Client: A tryptophan sits on a loop of my target, a NIPSNAP domain-containing protein from unclassified Chloroflexota. My binder is a 93-residue helical minibinder.

Target: MRFIQEFGYTVKVGQEEAHQKWVIENDQALRDAAPPGSKYLGTFTVVYSSEKNAGGYKFLMEMDSYGAMDAGAAAMKDPNNPWQKLLLESSKFIDTSWSVPWSNGLLKDAVDASIWDPKT

Starting binder: SAEAMVAVMREVAAENFDDVLAMVRKLAKENGEPEEEVDRVEQKLRDLRDGKLSDEKAQDVASKLLDMLYYLKMMQGDQTASDILDSKRDALS

Predicted structure:
């Protein structure tokens, strides 16, 4: 069952060029280091959105199952994991102020059966 | 649903208030937020816990609290945020 995980965020004021450079330089490393059952799809700028808390960027992952998030959590607890290193580096650009837009979303492929209706 | 998420986040704030506040203060310190802004956020969390917010404002505060907890679990490996979210996983799904 395929999922898309979205993390929407805003880059700290004055860090936009450094963040873009970091994303360009580390795009392949992110694709290579993605935890088992997950793919890094990319970091995208939001060209426009009607969402209240869309932020300026979307970090996108594809996951093969709902449980694939557990491999991501395990990677973040391992100080030798290259995925942890990359995400910690990326986090330095993220504005986590309460007042700044940021969001999380989880999308399920609509062709798959509903996870809320076990009788179907 | 938005109502279910608000109810869960109110319960999180009621059961874990000191931990939630410590996490908010940790993020604010990392961002260099002025103390006045931290105090305003603290008051919003108290109002959520105590049921003093309109439905729209409660949804806004609850969704921000949920986003903060997911961020701390995902990006920083925060054990406390992980324990809170794991204990509420079924209600949030």
């Amino acid at each position: 069952m395929r999922f898309i995980q979205e993390f929407g965020y805003t880059v700290k004021v004055g860090q936009e060029e450094a963040h873009q450079k970091w994303v360009i330089e580390n795009d392949q490393a992110l694709r290579d280091a993605a935890p088992p059952g997950s793919k890094y799809l990319g970091t995208f700028t939001v060209v426009y959105s009607s969402e209240k808390n869309a932020g300026g960027y979307k970090f996108l992952m594809e996951m093969d199952s709902y449980g694939a998030m557990d491999a991501g959590a395990a990677a973040m607890k391992d100080p030798n994991n290259p995925w942890q290193k990359l995400l910690l580096e990326s986090s330095k650009f993220i504005d986590t102020s309460w007042s700044v837009p940021w969001s999380n979303g989880l999308l399920k492929d609509a062709v798959d059966a509903s996870i809320w209706d076990p009788k179907t | 649903s938005a109502e279910a998420m608000v109810a869960v986040m109110r319960e999180v704030a009621a059961e874990n208030f000191d931990d939630v506040l410590a996490m908010v203060r940790k993020l604010a310190k990392e961002n260099g937020e002025p103390e006045e802004e931290v105090d305003r956020v603290e008051q919003k969390l108290r109002d959520l816990r105590d049921g003093k917010l309109s439905d729209e404002k409660a949804q806004d505060v609850a969704s921000k609290l949920l986003d903060m907890l997911y961020y701390l679990k995902m990006m920083q490996g925060d054990q406390t945020a992980s324990d809170i979210l794991d204990s509420k996983r079924d209600a949030l799904s």

Consultant: That is target W98. Every structure and binding effect here is computed, not measured. Each variant swaps binder residues in the baseline, the best design so far.

Client: Binder D60 forms a salt bridge with target K52, and S93 rests on target W116. Is binding preserved in D60L+S93A?

Consultant: No, predicted binding is reduced, and no reliable pose emerges. Losing the charge pair may be responsible, but the swaps aren't separated.

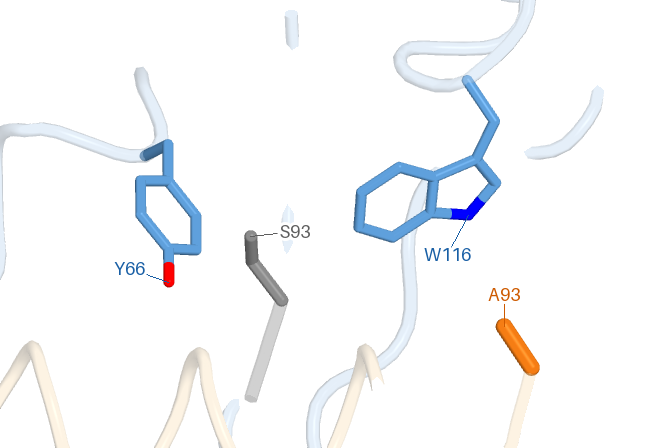
S93A on the earlier pose, near target Y66 and W116, with the old side chain gray, the new orange and target residues blue. Here and below, any dashes link polar atoms that lie close in one sampled model; only those that persist from model to model count as bonds in the text.

Client: In helix 3, K64 hydrogen-bonds to the target backbone at W98 and V100, while Y71 lies against target F7, T96 and W102. After K64L+Y71N, does the binder bind more or less avidly?

Consultant: Far less avidly, the predictions suggest, with no dependable placement. Leucine's side chain cannot make those bonds, and asparagine probably covers the aromatic patch poorly.

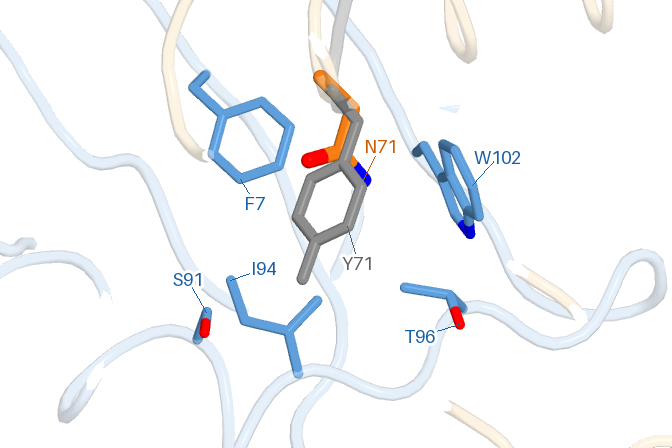
Y71N among target F7, T96 and W102.

Client: V41 packs against target W98, which V61 only grazes. Can V41F+V61L out-bind the baseline?

Consultant: No, it is predicted to fall short. The pose is uncertain, so crowding of W98 by larger side chains is only a guess.

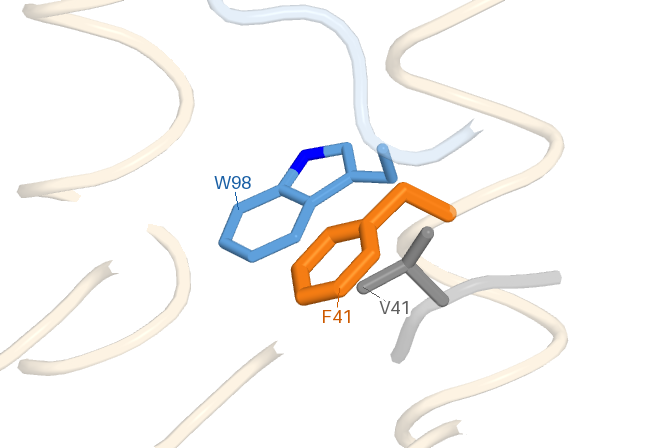
V41F beside target W98.

Client: L65 brushes target W98, and M68 leans on target W102. How does L65E+M68K alter recognition?

Consultant: Modelled recognition is essentially unchanged. K68 keeps the W102 contact and hydrogen-bonds to target S97's backbone. The pose shifts, and new packing around W98 may offset lost contacts, including the bridge to target K52.

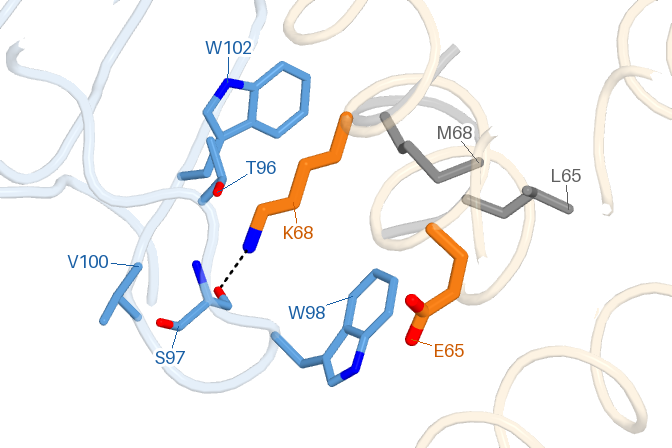
L65E+M68K near target S97, W98 and W102.

Client: R89 in helix 4 pairs with target D70. State how L65N+R89F, which also replaces that leucine near W98, alters the interaction.

Consultant: The predicted interaction is diminished, with no trustworthy pose. Since position 65 accepts glutamate in the previous variant, I suspect the lost salt bridge.

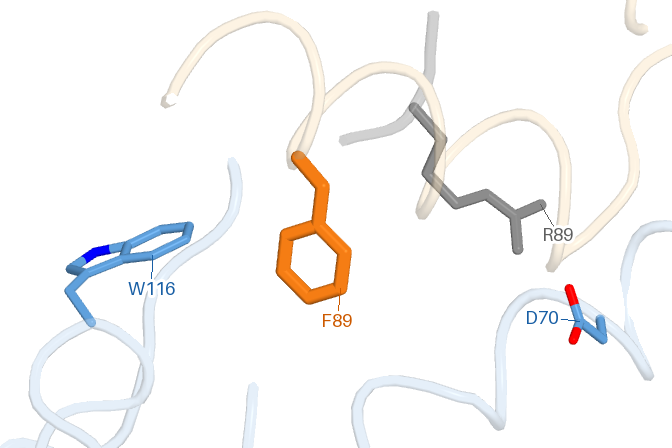
R89F on the earlier pose, near target D70 and W116.

Client: K64Y+L65M replaces the backbone-bonding lysine and its neighbour, both beside target W98. Is binding preserved?

Consultant: No, it is computed to be reduced. Losing lysine's hydrogen bonds could matter, though the placement is too uncertain to tell.

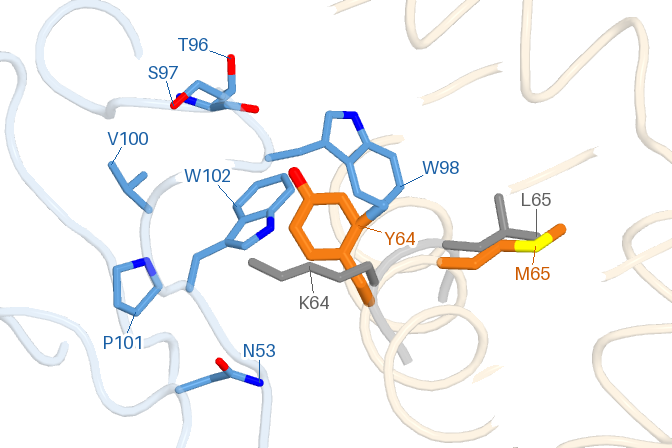
K64Y+L65M near target W98, V100 and W102.

Client: L27 skims target T96, and S93 meets target W116. After L27Q+S93V, is binding more or less avid?

Consultant: Apparently neither; predicted binding looks unchanged. Q27 hydrogen-bonds to T96 while V93 makes no lasting contact, so gain and loss may cancel.

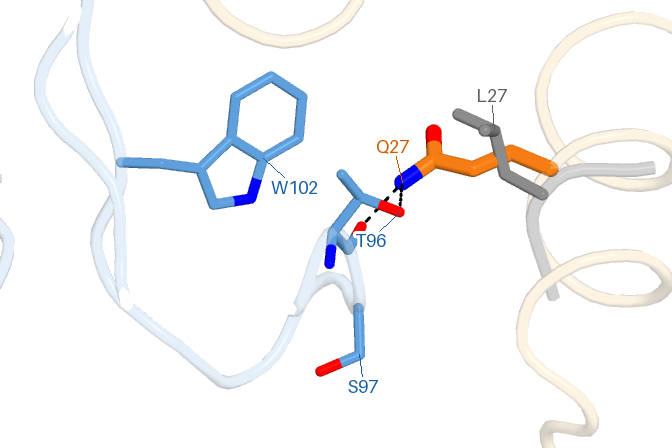
L27Q near target T96, S97 and W102.

Client: N31 in helix 1 hydrogen-bonds to target T96, and K64 holds the same loop's backbone. Can N31Y+K64F out-bind the baseline?

Consultant: No, it falls far short in the predictions, without a convincing pose. Bulky rings replace two polar links to that loop, which plausibly loosens the grip.

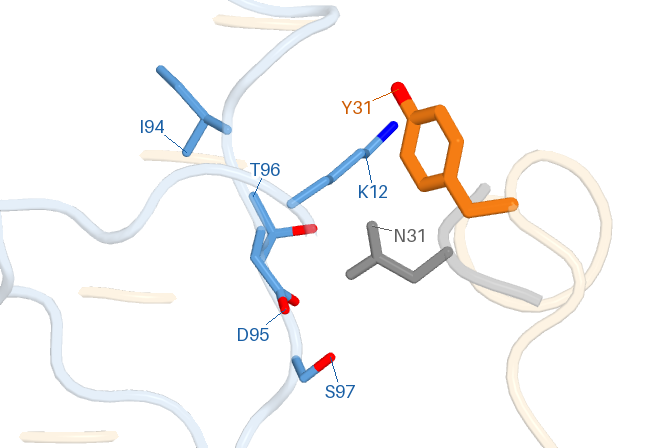
N31Y on the earlier pose, near target D95, T96 and S97.

Client: E33, in a binder loop, touches target S97, and Y71 covers target F7, T96 and W102. How does E33D+Y71F alter recognition?

Consultant: Predicted recognition improves, and this becomes the baseline. Both residues keep those partners, while binder N31 gains a hydrogen bond to target D95 and binder D78 a bridge to target K77. Shedding a hydroxyl may suit the largely nonpolar patch, though the shorter acid could also contribute.

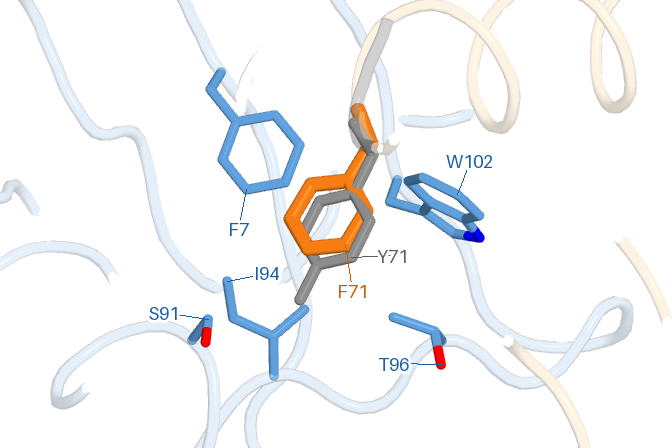
Y71F among target F7, T96 and W102.

Client: A81 now touches target Y66 and bonds through its backbone to target D70; D90 hydrogen-bonds to target W116. State how A81L+D90F alters the interaction.

Consultant: It leaves the modelled interaction about as strong. Neither new residue holds a steady contact, but the binder shifts, and fresh packing on target S91, L88 and K77 may compensate.

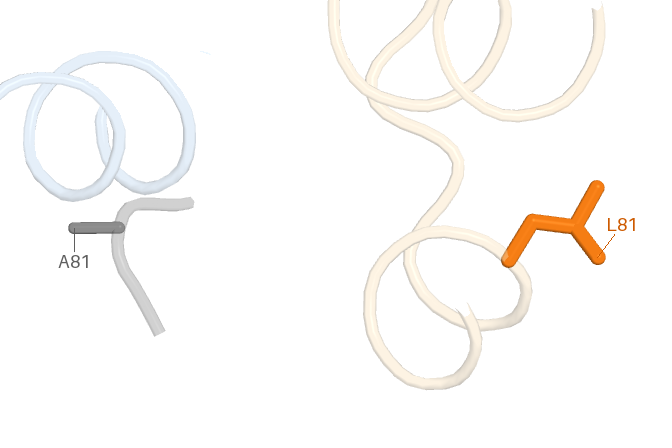
A81L, with the old binder laid onto the new pose.

Client: Q79 and T80 lightly touch target M69 and A73, with T80 also near target D70. Is binding preserved in Q79E+T80S?

Consultant: No, it is expected to be reduced. E79 bridges to target K77, but binder D78 loses its own bridge there and S80 has no stable partner. The new charge pair seems merely to replace an old one while other contacts slip.

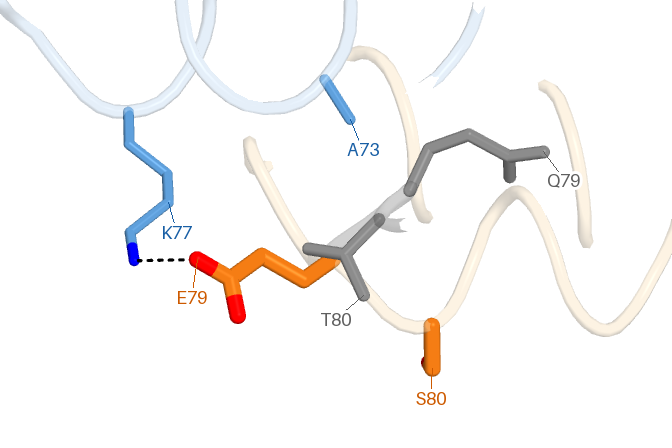
Q79E+T80S near target A73 and K77, with the old binder laid onto the new pose.

Client: E37 grazes target S97, W98 and S99, and Y70 sits against target N104. After E37I+Y70P, is binding more or less avid?

Consultant: Far less avid, by prediction, and no pose is credible. Proline lacks the backbone hydrogen a helix needs, so it may distort helix 3, though E37I could share the blame.

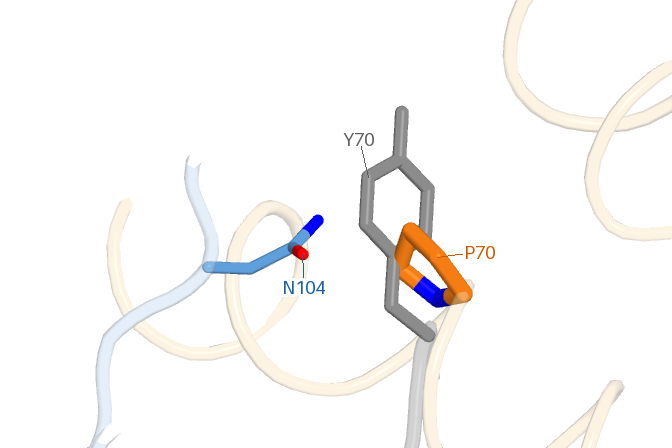
Y70P beside target N104.

Client: K64 bonds to the target loop's backbone and lies on target W98 and W102; M75 contacts target M76, L87, L88 and S91. Can K64Y+M75K out-bind the baseline?

Consultant: No, the prediction is a tie. In a shifted pose, Y64 keeps both tryptophans and bonds to target T96's backbone, while K75 reaches target F7, F59 and L87, presumably with its hydrocarbon stem. So lysine at 64 appears replaceable in some settings.

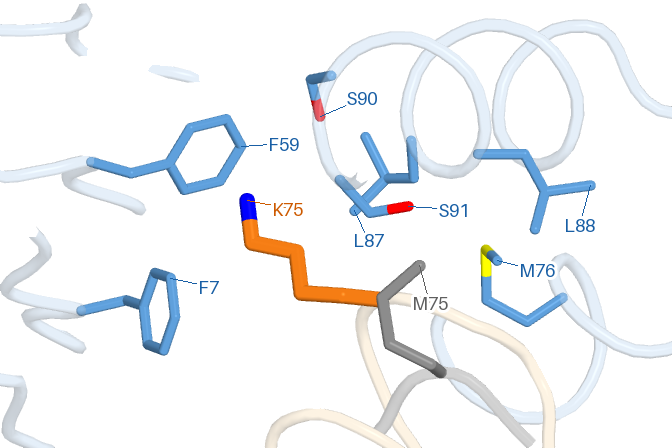
M75K among target F7, F59 and L87.

Client: A13 has no regular target contact, and M75 lies against the target's helices, including L87 and L88. How does A13L+M75F alter recognition?

Consultant: Computed recognition improves greatly, making this the baseline. The pose shifts, F75 nestles against target F7, F59, L87 and I94, and binder Y70 gains target Q5 and F7. A rigid ring probably fills this hydrophobic pocket better than flexible methionine or lysine. L13 stays off the interface, but I can't exclude an indirect contribution.

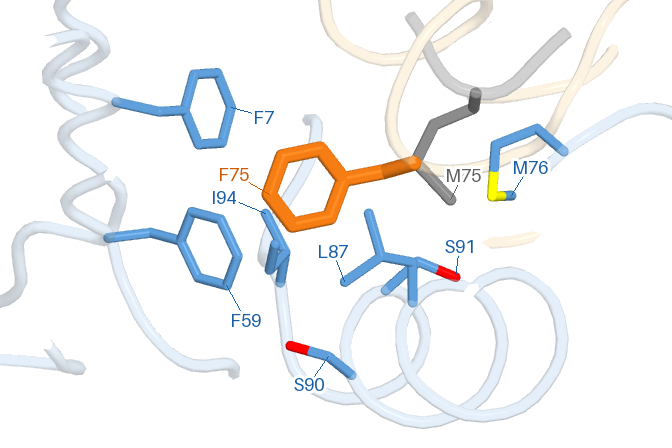
M75F among target F7, F59, L87 and I94.

Client: L65 just reaches target W98, and Q79 just reaches target K77. State how L65Q+Q79D alters the interaction.

Consultant: It leaves the predicted strength essentially unaltered. D79 bridges to K77, Q65 stays marginal, and binder M68 loses its packing on W98. The bridge may gain little because water competes for both charges.

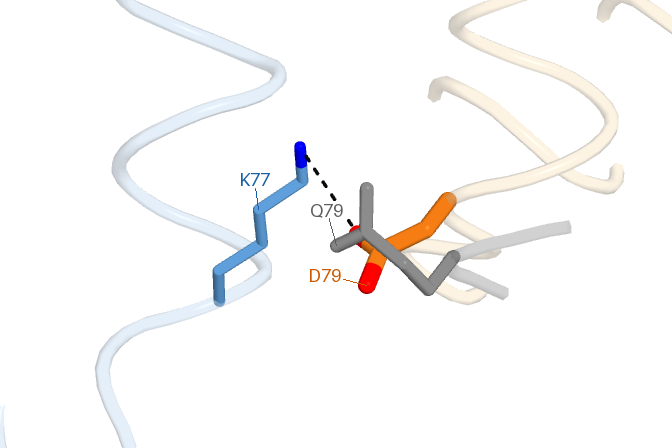
Q79D beside target K77.

Client: Q79 again only skirts target K77, and D90 now lacks a consistent partner. Is binding preserved in Q79D+D90V?

Consultant: Yes, essentially preserved in the prediction. The same bridge forms and V90 meets target W116, but these contacts seem too peripheral to matter.

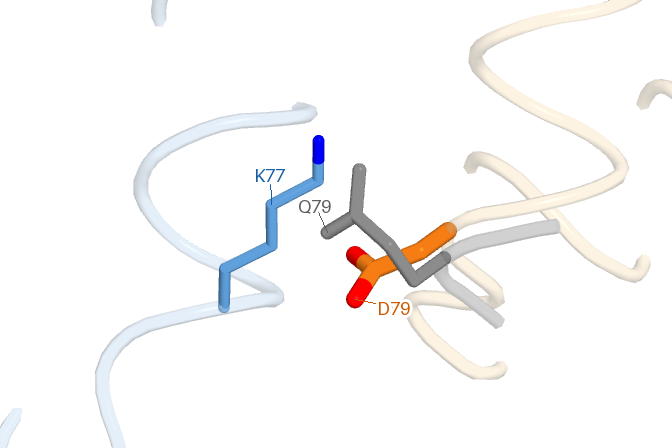
Q79D next to target K77.

Client: Which design is best overall?

Consultant: The one carrying E33D+Y71F and A13L+M75F. It is predicted to bind far better than the start, with a confidently modelled interface.

Final binder: SAEAMVAVMREVLAENFDDVLAMVRKLAKENGDPEEEVDRVEQKLRDLRDGKLSDEKAQDVASKLLDMLYFLKMFQGDQTASDILDSKRDALS

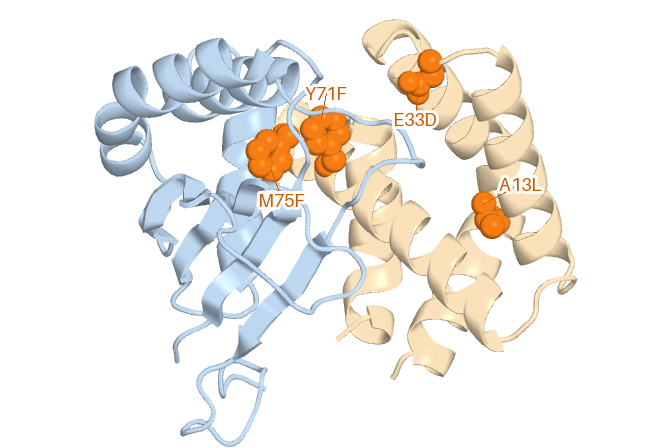
The final complex, with the target pale blue, the binder pale orange and side chains changed from the start as orange spheres.

Client: What does this target want from a binder?

Consultant: The predictions favor an intact helix 3 presenting aromatic rings to the hydrophobic surface around target F7. Binder F71 reaches target I94 and W102, binder F75 reaches target F59 and L87, and binder Y70 spans target Q5 and N104. Each phenylalanine arrives with a second swap, so its credit is inferred.

They also favor surrounding target W98 with aliphatic side chains, namely binder V41, L45 and M68, while binder N31, E37 and K64 hydrogen-bond to its loop. The salt bridges from binder D60 to target K52 and binder R89 to target D70 look worth keeping, whereas an acid at binder position 79 brings no predicted gain.

On the evidence of paired swaps, avoid proline at binder position 70, a small polar residue at 71, bulky rings at 31 or 41, and purely hydrophobic replacements at 60, 64 or 89.